The target is a MafI family immunity protein from Escherichia, possibly a single domain of it.

Target sequence: MMTTATGIELKEFGENFHDRLSEDELNYALSYIDFGEEPLAFEILCDYICENDLVITKSEYEHLCSF

Starting nanobody, numbered sequentially along the chain: QVQLVESGGGPVEAGGSLRLSCAASGRTDSIDLFAWFRQAPGKEREFLSVLMWDRGVTSIADSVKGRFTMSRDPAKITVYLQMNGLKPEDTAVYYCAAGKPNYRISGFSESQYDDWGQGTQVTVSS

All structures and binding effects described here were computed rather than measured.

## Variant 1: V57L

Carrying V57L, the binder was predicted to bind about as well as the starting design. In CDR2, valine lay against the target's Y32, F35 and E37, while the longer leucine kept only the two aromatics. New hydrogen bonds from the binder's R55 and S59 may have offset that loss. Valine stayed.

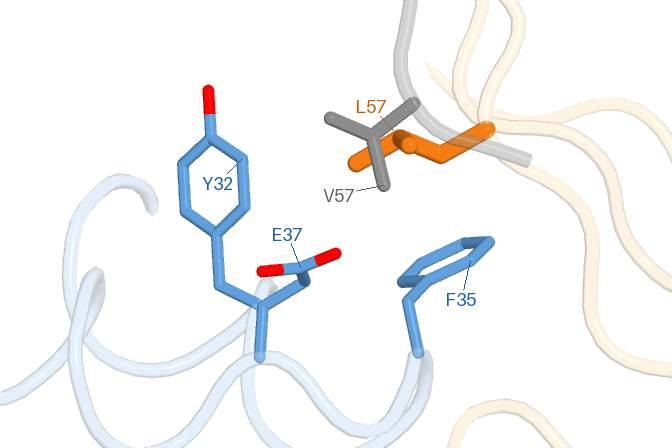
V57L beside target Y32, F35 and E37, with the old side chain gray, the new one orange and target residues blue. In every panel, a dashed line is a polar contact in that particular model; the text follows the consensus of the predictions, so the two can differ.

## Variant 2: Y103L and R104L

For Y103L with R104L, the predicted change in binding was a decrease. In CDR3, Y103 had nestled among target E15, L26, N27 and L30, and R104 had formed a salt bridge with E23. Leucine offers neither a broad ring nor a charge, but the variant could not be placed reliably, and either substitution could be responsible.

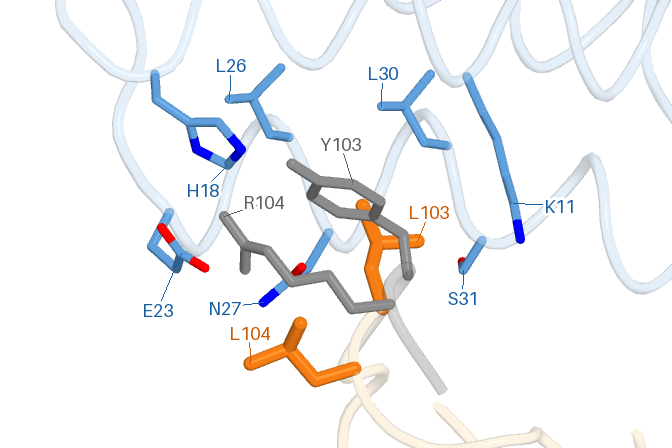
Y103L and R104L near target E23, L26, N27 and L30.

## Variant 3: L51K and R55N

Once L51K and R55N were introduced into CDR2, the nanobody became a weaker predicted binder. L51 had only grazed target F35, whereas R55 had rested against Y32 and L40. With the variant's placement uncertain, the added charge at 51 and the change at 55 could not be judged separately.

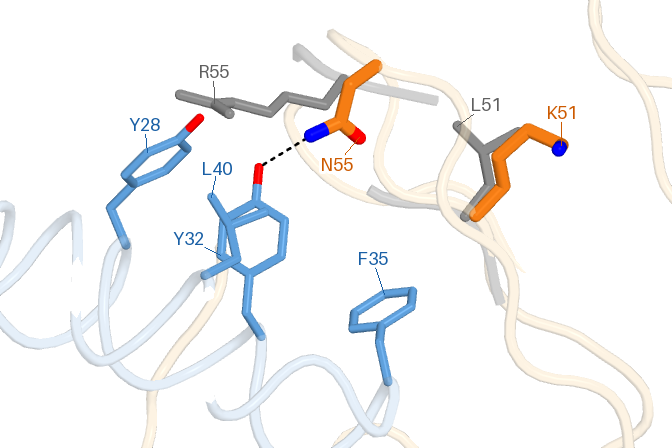
L51K and R55N with target Y32, F35 and L40.

## Variant 4: D54F

D54F left predicted binding flat against the working design. This CDR2 aspartate had hydrogen-bonded to target Y28, which phenylalanine merely brushed. Nearby contacts were reshuffled, with the binder's F108 gaining target F35 as L33 and V57 lost it. The hydrogen bond seemed dispensable, but the ring brought no benefit and was not kept.

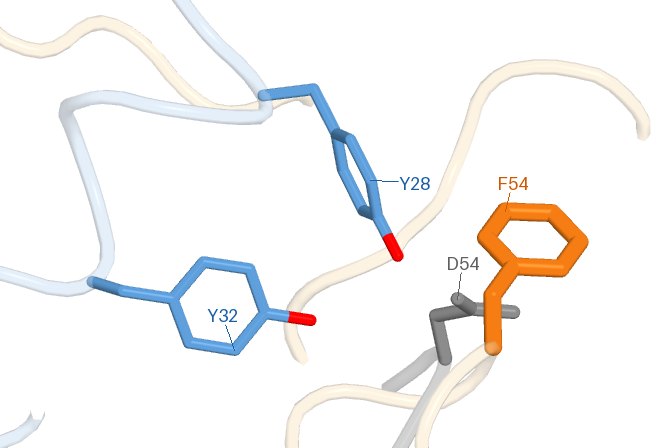
D54F near target Y28 and Y32.

## Variant 5: M52I and S106R

With M52I and S106R, the binder was predicted to bind less well than the working design. M52 in CDR2 had lain across target Y32 and F35, and S106 in CDR3 had scarcely reached D34. Branched isoleucine may fit the rings less well than flexible methionine, or arginine may crowd its loop. The model was too uncertain to tell.

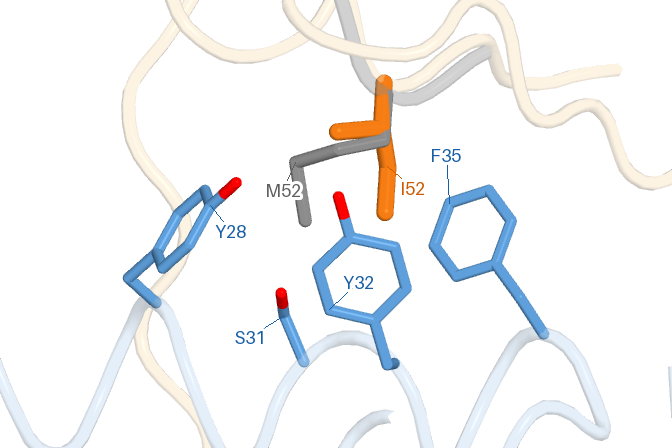
M52I, one of the pair, with target Y28, S31, Y32 and F35.

## Variant 6: L51F

For L51F, the predicted change in binding was negligible. Leucine had been marginal to target F35, and phenylalanine found no lasting contact at all. Gains and losses elsewhere apparently cancelled, and leucine was retained.

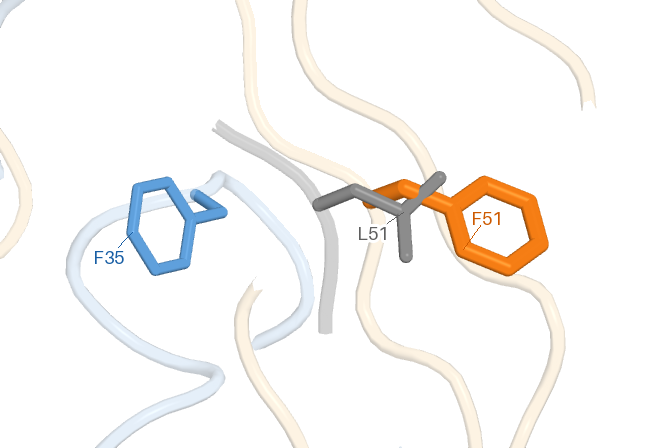
L51F near target F35.

## Variant 7: D54S and F108W

Once D54S and F108W were introduced, the nanobody became a tighter predicted binder. Serine gave up the aspartate's hydrogen bond to target Y28. In CDR3, tryptophan lay against target M1 and D34, as phenylalanine had. A larger ring could cover that patch better, and removing a negative charge could suit this acidic target, but neither was tested alone. Both entered the working design.

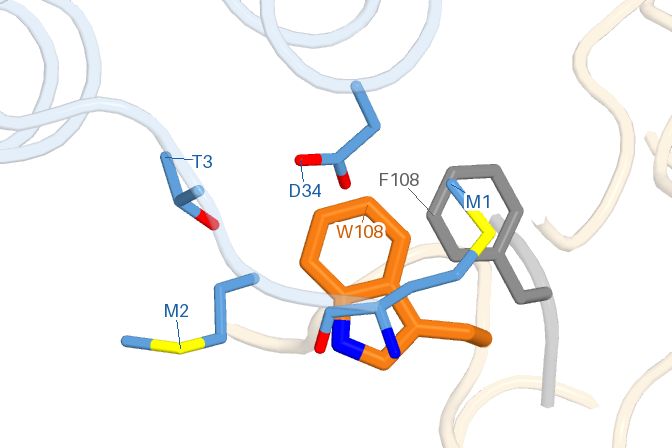
F108W, one of the pair, with target M1, M2, T3 and D34.

## Variant 8: N102E

N102E sent predicted binding down relative to the working design. The CDR3 asparagine had made only glancing contact with target N27, and glutamate put a negative charge close to target E23. Repulsion probably outweighed the contacts that the neighboring Y103 gained with target K11, E15 and H18.

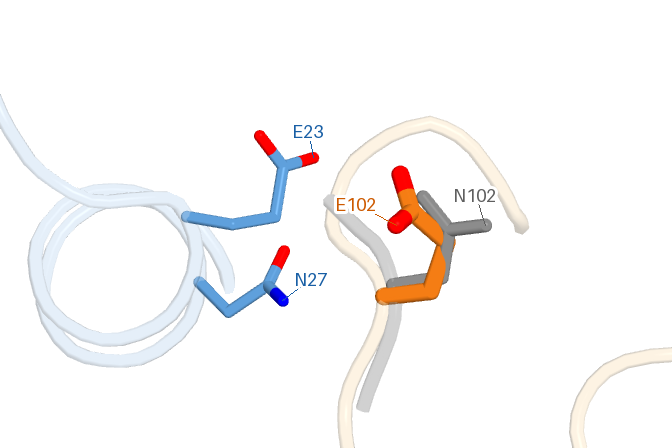
N102E near target E23 and N27.

## Variant 9: L33F and L51K

Carrying L33F and L51K, the binder fell behind the working design in predicted binding. L33 in CDR1 had leaned on target F35, which L51 hardly reached, and the variant had no dependable placement. L51K had now appeared in two weakened pairs, making it a suspect, though the bulkier ring at 33 could also have mattered.

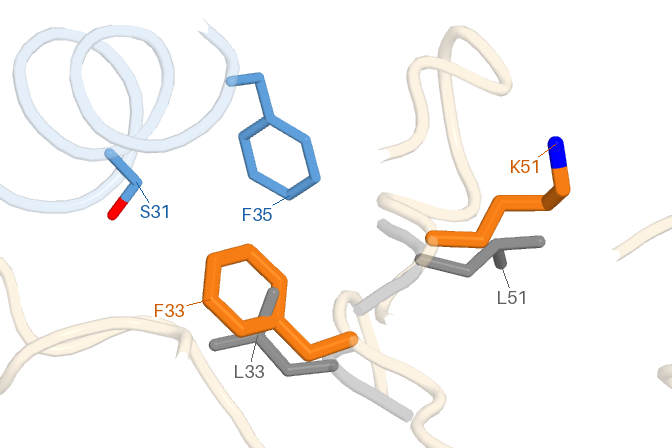
L33F and L51K with target S31 and F35.

## Variant 10: P101D and G107Y

For P101D with G107Y, the predicted change in binding was a large decrease. These CDR3 residues had made backbone hydrogen bonds, P101 to target N27 and G107 to D34. Proline restricts a backbone and glycine permits unusual turns, so replacing them may have disturbed the loop's shape. The variant's position was too uncertain to confirm this.

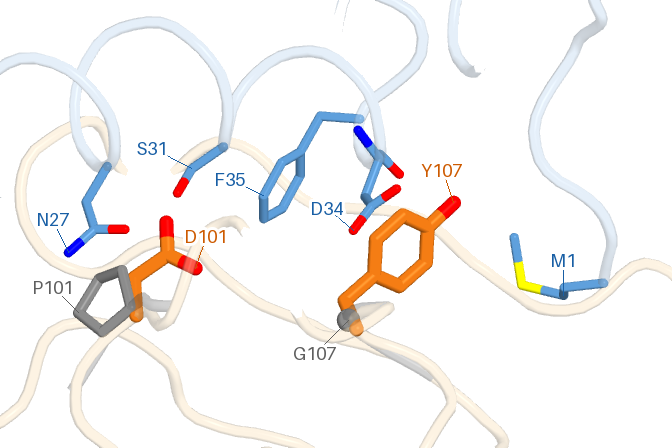
P101D and G107Y laid onto the earlier design's pose, near target N27, S31 and D34.

## Variant 11: R55S

Once R55S was introduced, the nanobody became a much tighter predicted binder. Arginine had rested against target Y32, whereas serine hydrogen-bonded to it. The binder's M52 and S54 also picked up target Y28, and V57 reached E37, although M52 lost S31. A small polar side chain plausibly let CDR2 settle more snugly. R55S joined the working design.

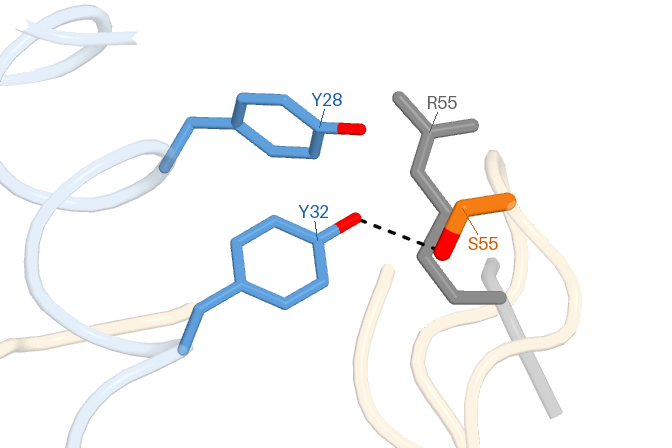
R55S beside target Y28 and Y32.

## Variant 12: Y103F

Y103F moved predicted binding up from the working design. Phenylalanine preserved the backbone hydrogen bonds to target K11 and N27 and the packing against E15, L26, N27 and L30, and now nestled against K11 too. The binder's S59 also gained a hydrogen bond to the backbone of target F35. This partly hydrophobic site seemed to prefer the ring without its hydroxyl, and Y103F was carried forward.

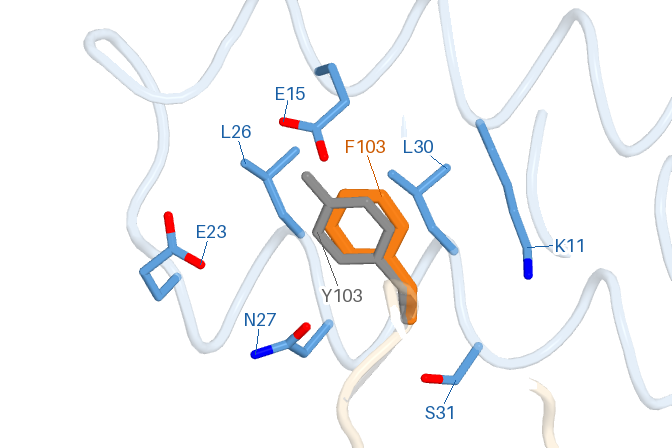
Y103F among target K11, E15, L26, N27 and L30.

## Variant 13: M52Q

Carrying M52Q, the binder was predicted to bind far more weakly than the working design. Methionine had spanned target Y28, Y32 and F35. Glutamine lost Y28 and hydrogen-bonded to Y32, while the binder's S55 and S59 lost their own hydrogen bonds. Despite its similar length, a polar amide appeared to be a poor substitute in this aromatic cluster.

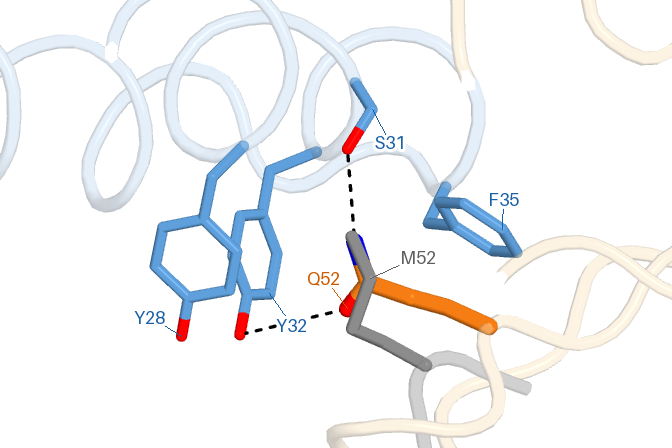
M52Q with target Y28, Y32 and F35.

## Variant 14: S55H and W108Y

For S55H with W108Y, the predicted change in binding was a steep drop. Histidine touched target Y32 without serine's hydrogen bond. Tyrosine gained a hydrogen bond to the backbone of target D34 and still met M1, but lost M2 and T3, which tryptophan covered in the working design. Either loss could have contributed.

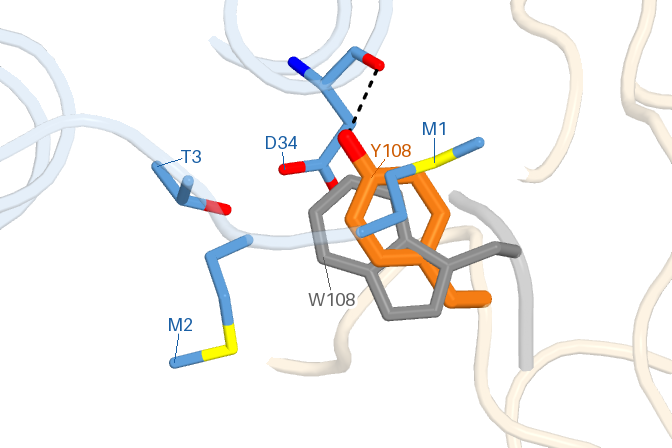
W108Y, one of the pair, with target M1, M2, T3 and D34.

## Variant 15: K100Y

Once K100Y was introduced, the nanobody was predicted to bind neither more tightly nor more weakly. In CDR3, lysine's salt bridge with target D24 gave way to a hydrogen bond from tyrosine. A neutral polar partner seemed sufficient, but offered no advantage, so lysine remained.

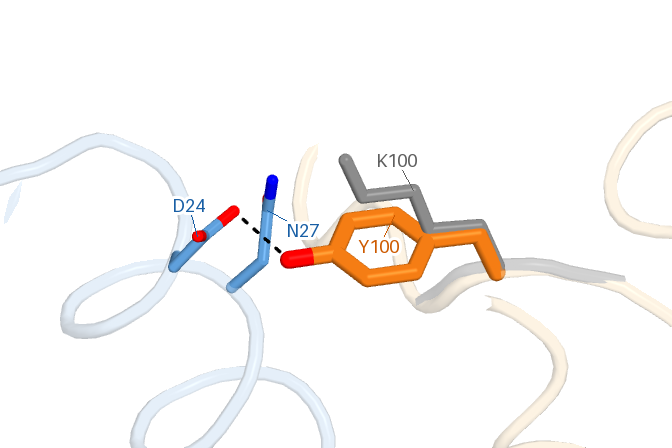
K100Y near target D24 and N27.

## Variant 16: S55L

S55L sent predicted binding sharply down from the working design. Leucine cannot make serine's side-chain hydrogen bond to target Y32, and no reliable placement emerged. Together with the arginine and histidine variants, this suggested that position 55 benefits from being both small and polar.

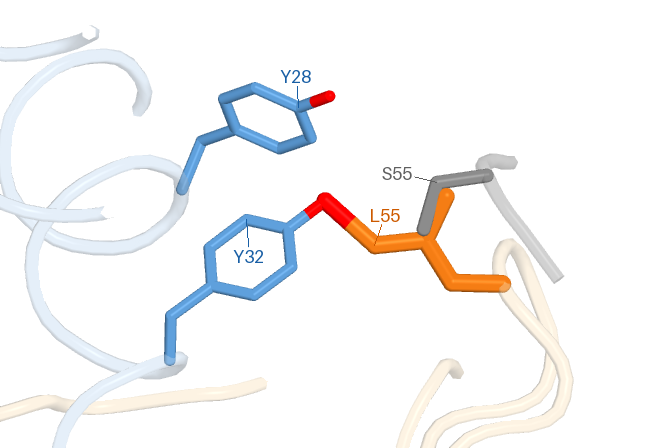
S55L near target Y28 and Y32.

## What the target wants

The best design was variant 12, combining D54S, R55S, Y103F and F108W. It had a confidently modelled interface and far better predicted binding than the start.

Final sequence: QVQLVESGGGPVEAGGSLRLSCAASGRTDSIDLFAWFRQAPGKEREFLSVLMWSSGVTSIADSVKGRFTMSRDPAKITVYLQMNGLKPEDTAVYYCAAGKPNFRISGWSESQYDDWGQGTQVTVSS

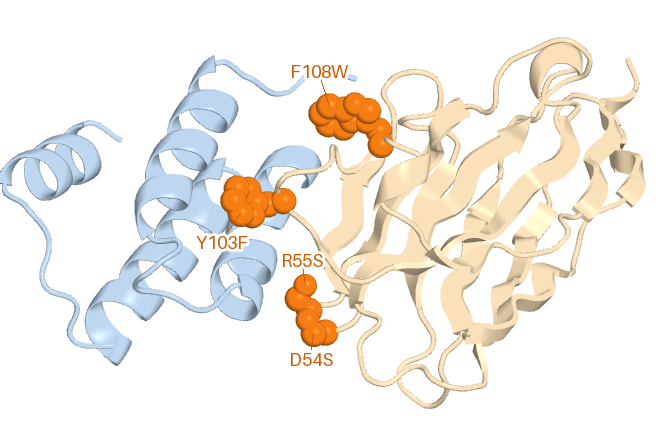
The final complex, with the target pale blue, the binder pale orange and side chains that differ from the start as orange spheres.

Around the target's aromatic Y28, Y32 and F35, the predictions favor hydrophobic packing from the binder's M52, supported by L33, V50 and V57, with a small serine at 55 hydrogen-bonding to Y32. In CDR3, they favor phenylalanine at 103 against target L26 and L30. Tryptophan at 108 covers target M1, M2, T3 and D34, though its benefit was never separated from that of D54S.

They also favor keeping the binder's P101 and G107 for their backbone bonds, and R104 for its salt bridges with target E15 and E23, although these were only changed in pairs. Target D24 accepts either lysine or tyrosine at binder position 100. The clearest things to avoid on the binder are a polar amide at 52, a bulky side chain at 55 and a negative charge at 102.